Designing a minibinder against an HTH hxlR-type domain-containing protein

The starting design is a helical minibinder of 63 residues. It rests its third and fourth helices, and the loop between them, against an HTH hxlR-type domain-containing protein from Gammaproteobacteria.

Target sequence: MIQVLAPKTLGQIHMLKCNLPSCGVARFLILLDGPWATLIVRELLRGPQRFSELRTSLTGISAHTLTHRLRRFEKSGLVMRTAYAETPPKVIYELTELGKSLEPILLTMNNWGQNIPDDVLRSAIVNDNEM

Starting design: MEELKRELQQFSEEDRQKFRRIAEAIRSGEIKSEDEAFEWYNYYGLTSSPKIDWFSRYLKALQ

The predicted pose of the binder on its target:
């Protein structure tokens, strides 16, 4: 049975084994790429969250995607996971001190986004849907 | 489902026991949603990419 069809991360990993980027933005994007990364951090800046709470607040994220991103954040030291042996089991995610240090970046992103005219955003959405 | 069962044998016995416990909880009604299933999955620390992919496919096959 076929397994993985499009291993984009394999090519990226191979390129990065020998050279890490010197550009701070490129280094940032290794940790915080894709459509959900900063939004997950935004939610965790509000405090510790259960998996289901993140699923509810991040409308449209799949359980697979959320699990994968949280695992990457845990491995990179941005998020810590605390597992409680309860009935039923409880798992809490929260930002580490490194993860919390992203807050000024997210505040700046928010301020910038708040100043974008609505018609610019509507145009960008229409162009994506027409693809 | 038979392919998923064969793939399961590639994981350690410890991990297989964790997946069986989750399967049991689904059958018994302890787990009532995909979100709850993933909460149990994450509780057990089943964190590698192949396990996440397998578990997602397993849950889809139950529906």
């Amino acid at each position: 049975m076929i397994q993985v069809l499009a291993p984009k991360t394999l090519g990226q990993i191979h390129m990065l084994k020998c050279n890490l980027p010197s550009c701070g933005v490129a280094r940032f994007l290794i940790l915080l790429d894709g459509p959900w990364a900063t939004l997950i951090v935004r939610e965790l800046l509000r405090g510790p969250q259960r998996f289901s709470e993140l699923r509810t607040s991040l409308t449209g994220i799949s359980a697979h995607t959320l699990t994968h991103r949280l695992r990457r954040f845990e491995k990179s030291g941005l998020v810590m996971r605390t597992a409680y042996a309860e009935t039923p089991p409880k798992v809490i995610y929260e930002l580490t001190e490194l993860g919390k240090s992203l807050e000024p970046i997210l505040l700046t992103m928010n301020n910038w986004g708040q100043n974008i005219p609505d018609d610019v955003l509507r145009s960008a959405i229409v162009n994506d849907n027409e693809m | 489902m038979e392919e998923l069962k064969r793939e399961l044998q590639q994981f350690s016995e410890e991990d297989r026991q964790k997946f069986r416990r989750i399967a049991e909880a689904i059958r018994s009604g302890e787990i009532k949603s995909e979100d709850e299933a993933f909460e149990w999955y994450n509780y057990y620390g089943l964190t590698s990419s192949p396990k996440i992919d397998w578990f997602s496919r397993y849950l889809k096959a139950l529906q």

On binder helix 3, E34 and D35 pair with target R55, E39 pairs with target R50, and F38 lies against target F51, A63, H64 and T67. Helix 4 meets target H64, T67 and H68. All structures and binding effects here are computed, not measured.

1. Binder F38 occupies that patch beside target F51, Y41 rests on target T67, and loop residue G45 grazes target R81. What does F38Y+Y41L+G45E do? Result: The modelled interface improves, and all three substitutions carry forward. E45 forms a salt bridge with target R81, Y38 keeps most of the old ring's contacts, and L41 hardly reaches target T67. The new charge pair may explain the gain, though it is not tested alone.

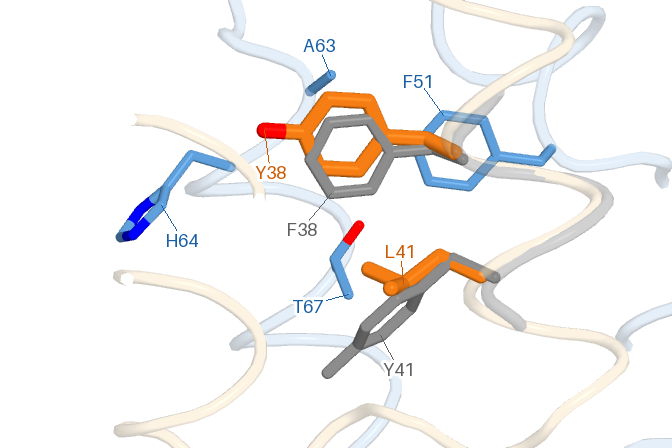
F38Y and Y41L beside target F51, A63, H64 and T67, with old side chains gray, new ones orange and target residues blue. Each close-up shows one of several predicted models, with close polar atoms joined by dashes; the text goes by what most predictions agree on, which may be fewer bonds.

2. Binder loop residue T47 touches target T67 and R71, hydrogen-bonding to the latter through its backbone. S49 on helix 4 brushes target H68, and R6 on helix 1 has no stable contact. How does R6K+T47L+S49D fare? Result: Predicted affinity falls, and the candidate is dropped. L47 lies against target F51 and T67, while binder E34 loses its salt bridge, suggesting a less favorable shift in pose.

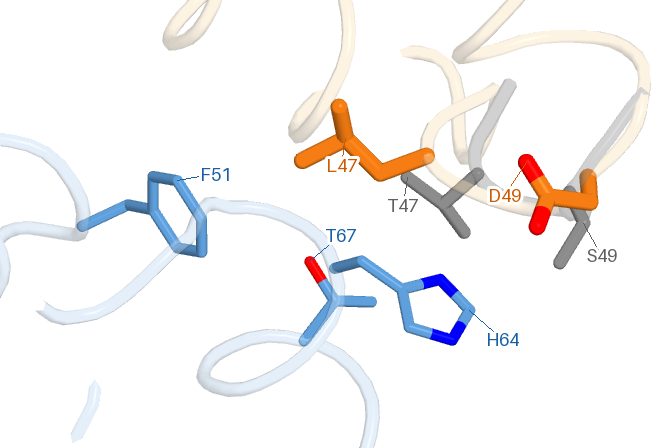
T47L and S49D near target F51, H64 and T67, with the old binder laid onto the new pose.

3. Binder Y38 contacts target F51, A63 and H64, E39 pairs with target R50, and N42 hydrogen-bonds to target R81 and Y93. What follows from Y38K+E39K+N42S, all on helix 3? Result: It is predicted to weaken binding greatly and is discarded. No reliable pose emerges. Losing a ring and bringing lysines toward an arginine-rich surface are plausible causes.

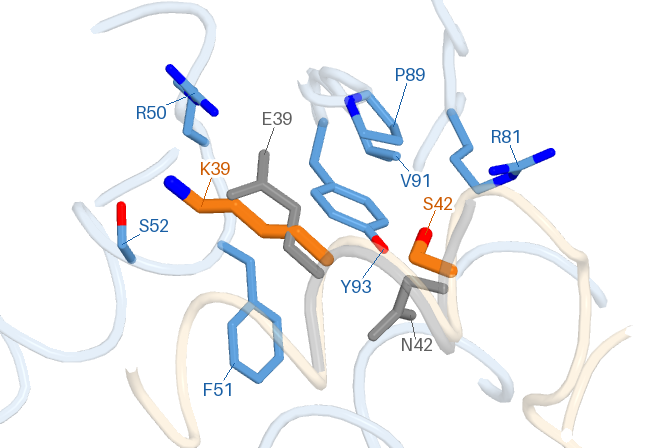
E39K and N42S, laid onto the earlier design's pose, near target R50, R81, V91 and Y93.

4. Binder Y38 and N42 have those same partners, while loop residue E30 has no steady one. What about E30G+Y38W+N42W? Result: Predicted affinity is about level, so the best design so far stands. W42 reaches widely, including to target F51, L70, V91 and Y93, but binder E45 and T47 lose packing. The gains and losses may cancel.

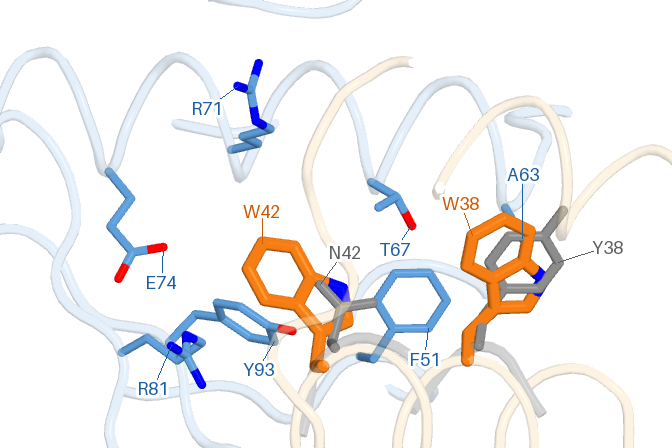
N42W and Y38W among target F51, A63, T67, R71, R81 and Y93.

5. Binder N42 bonds to target R81 and Y93, S49 skims target H68, and Y58 on helix 4 makes no lasting contact. How does N42G+S49D+Y58F compare? Result: Predicted affinity rises, and this becomes the best design so far. G42 retains the backbone bond to target R81, D49 hydrogen-bonds to target H68, and binder D35 and E39 gain packing. Glycine may let helix 3 settle closer, but the credit cannot be divided.

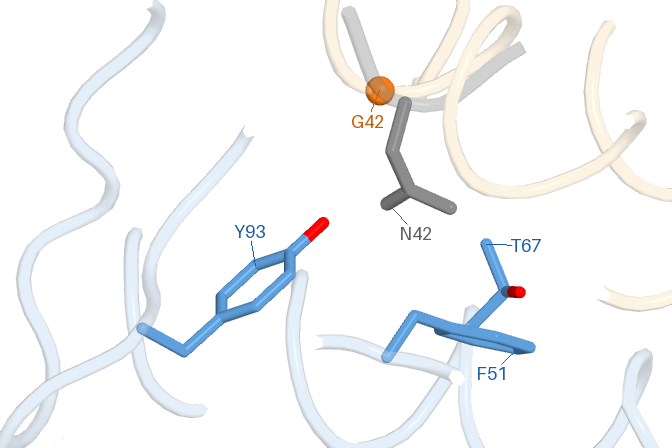
N42G beside target F51, T67 and Y93.

6. Binder Y38 now touches target F51, A63, H64 and T67. Does removing its hydroxyl with Y38F matter? Result: Predicted binding hardly changes, and tyrosine stays. F38 still meets target F51 and A63, suggesting that the ring matters more than the hydroxyl.

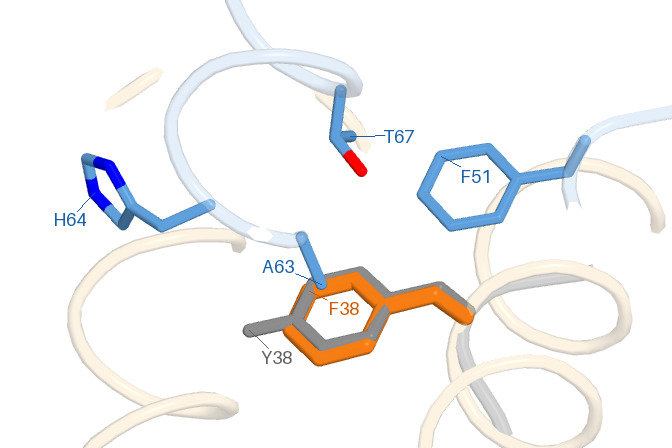
Y38F against target F51, A63, H64 and T67.

7. Binder G42 and E45 engage target R81, and D53 on helix 4 hydrogen-bonds to target H64 and H68. What does G42Y+E45W+D53L bring? Result: The modelled interface deteriorates sharply, and the candidate is rejected. The binder cannot be placed with confidence. Lost polar contacts may be responsible; bulk at binder position 42 is a less certain cause, since tryptophan was tolerated there.

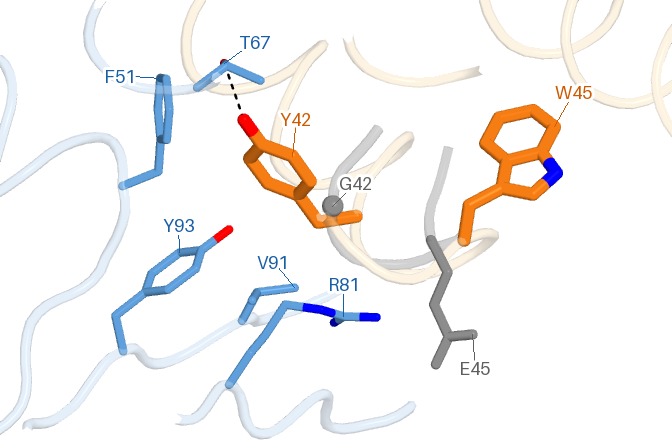
G42Y and E45W near target F51, T67, R81, V91 and Y93.

8. Binder E34 pairs with target R55, Y43 on helix 3 covers target A83, A85, P89 and V91, and T47 holds target R71. What is the effect of E34N+Y43W+T47N? Result: It is expected to make little difference and is not kept. N34 loses steady contact, W43 bonds to the backbone of target Y84, and N47 preserves threonine's contacts. A new salt bridge from binder D49 to target R71 may offset the lost one.

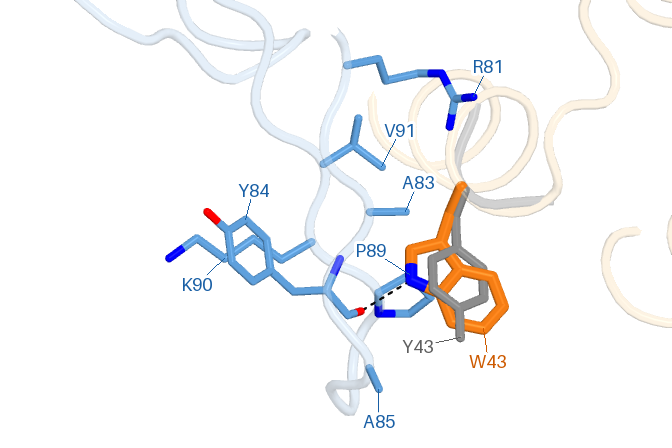
Y43W beside target A83, Y84, A85, P89 and V91.

9. With binder Y38 on the patch around target F51, E45 paired with target R81 and T47 against target R71, how does Y38F+E45Q+T47W do? Result: It is expected to hurt binding and is set aside. W47 gains contacts, including a hydrogen bond to target E74, but Q45 cannot form the salt bridge. Since Y38F alone was neutral, the loop substitutions are the likelier cause.

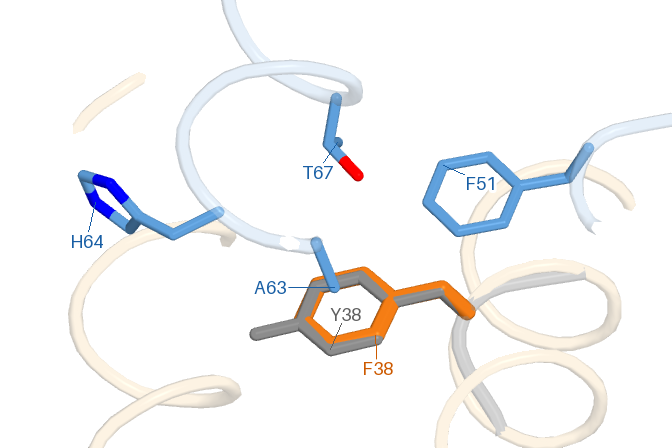
Y38F with target F51, A63, H64 and T67.

10. Binder T47 leans on target R71 and bonds to it through the backbone. What happens with T47L alone? Result: It is predicted to strengthen binding and carries forward. L47 gives up the hydrogen bond but lies against target R71 and R81, probably suiting the nonpolar stems of those arginines. The setback in candidate 2 therefore seems to reflect its other substitutions or its different background.

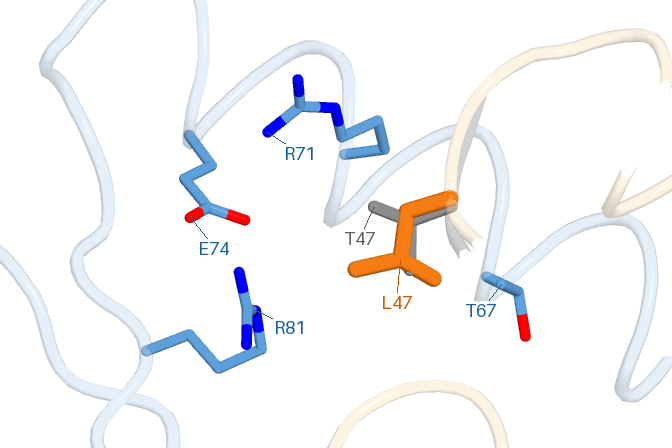
T47L among target T67, R71, E74 and R81.

11. Binder W40 on helix 3 touches target P89, G42 bonds to target R81, and L47 spans target R71 and R81. Where does W40Y+G42L+L47G lead? Result: Predicted affinity falls steeply, and nothing is kept. Y40 still meets target P89, and L42 adds packing on target F51, T67, V91 and Y93. G47 offers only a backbone bond to target R71, so losing the loop's leucine may outweigh the additions.

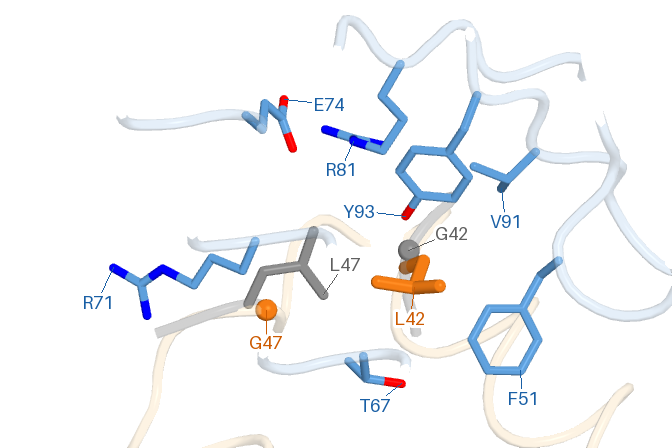
G42L and L47G near target F51, T67, R71, R81 and Y93.

12. Binder Y43 lies across target A83, A85 and P89. What does Y43I change? Result: This substitution is expected to hurt binding badly, so tyrosine remains. I43 touches target A83, P89 and V91, while binder E39 loses its hold on target K90 and V91. A broad ring seems to seat this region better than a branched chain, consistent with the earlier tolerance of tryptophan.

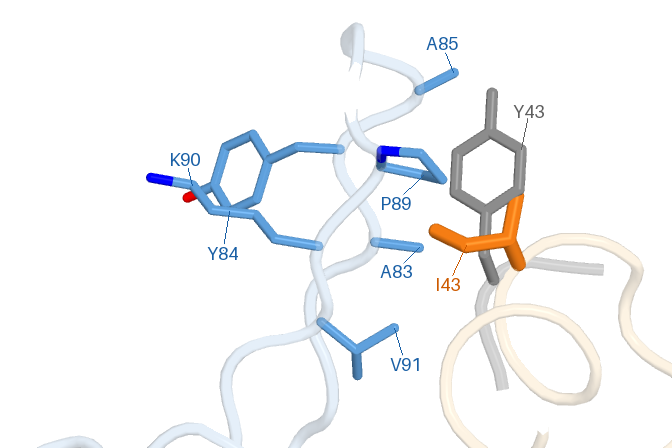
Y43I beside target A83, A85, P89, K90 and V91.

13. Binder D35 contacts target F51 and S52 and pairs with target R55. E45 now only grazes target R81, and L47 rests on target R71 and R81. How does D35Y+E45Q+L47Q perform? Result: The modelled interface deteriorates severely, and the candidate is dropped. With no dependable pose, the cause is uncertain, though it removes two acids and a nonpolar side chain near target arginines.

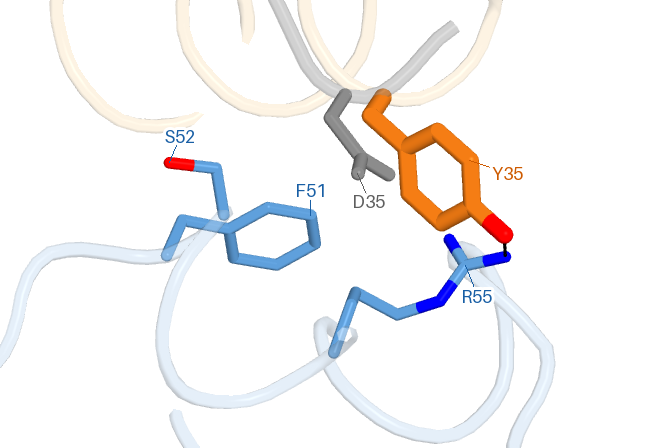
D35Y near target F51, S52 and R55.

14. Binder E45 sits at the edge of contact with target R81. What does E45Q do by itself? Result: Predicted affinity falls, and glutamate stays. Q45 makes equally marginal contact, so contacts do not explain the loss. Longer-range attraction between the acid and the basic surface might.

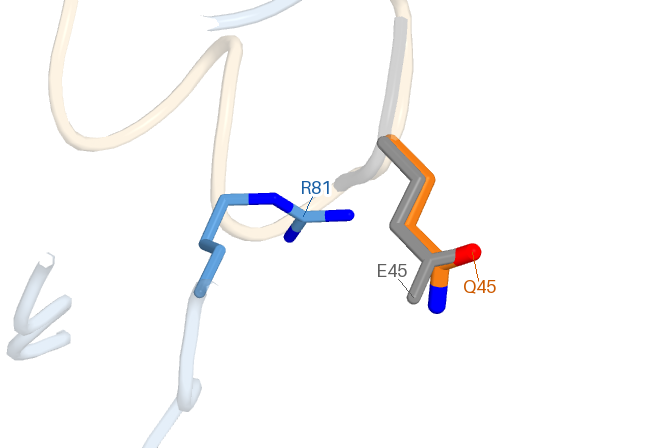
E45Q beside target R81.

15. Binder I52 on helix 4 sits against target T67 and H68. What comes of I52Y? Result: It is predicted to weaken binding drastically and is rejected. No trustworthy pose is found, perhaps because the longer, rigid tyrosine cannot fit where the helices meet.

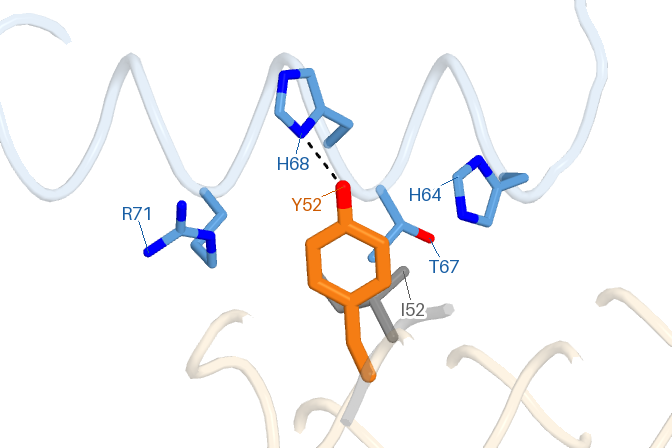
I52Y near target H64, T67, H68 and R71.

16. Binder D35 pairs with target R55, G42 bonds to target R81, and L47 covers target R71 and R81. How does D35N+G42N+L47G turn out? Result: Predicted affinity falls a long way, and the best design so far stands. N35 trades the salt bridge for a hydrogen bond, N42 keeps the backbone bond, and G47 scarcely reaches the target. Lost charge and lost packing probably both contribute.

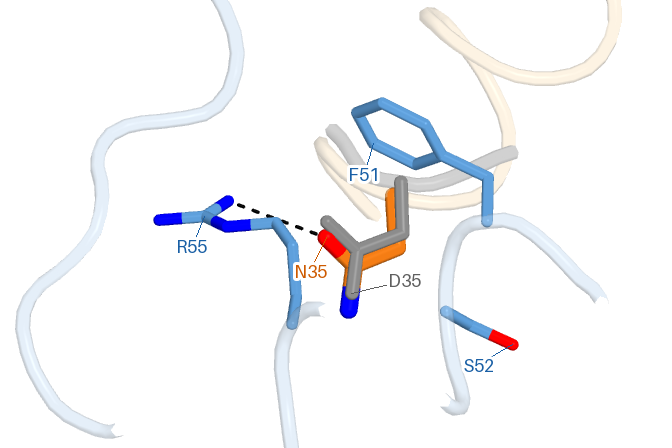
D35N beside target F51, S52 and R55.

The overall best is candidate 10, carrying F38Y+Y41L+N42G+G45E+T47L+S49D+Y58F. Its interface is confidently modelled, and its predicted binding is far better than that of the starting design.

Final design: MEELKRELQQFSEEDRQKFRRIAEAIRSGEIKSEDEAYEWLGYYELLSDPKIDWFSRFLKALQ

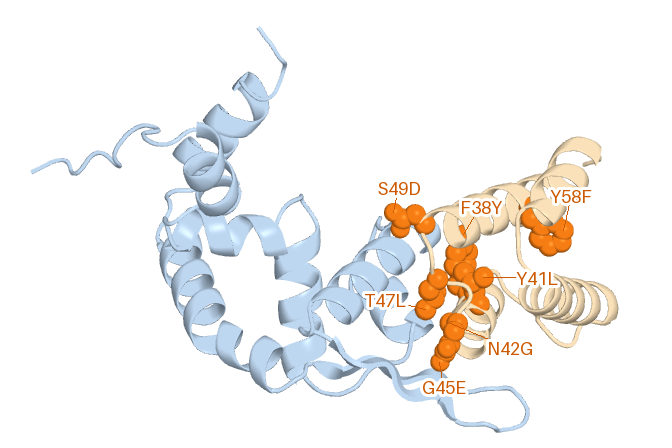
The final complex, with the target pale blue, the binder pale orange and side chains that differ from the start as orange spheres.

The predictions favor a binder with acids facing the target's arginines: D35 toward target R55, E39 toward target R50 and E45 near target R81. Binder E34 appears more replaceable. They also favor aromatic rings at binder positions 38 and 43, leucine at 47 against target R71 and R81, and isoleucine at 52, with binder D49 and D53 hydrogen-bonding to the target's histidines. Glycine serves at binder position 42, although its effect was never isolated.

The clearest changes to avoid in the binder are isoleucine at 43, tyrosine at 52 and a neutral amide at 45. Combined substitutions also argue against lysines at 38 and 39, glycine at 47 and losing the acid at 35. Extra contacts from larger side chains do not reliably raise predicted affinity.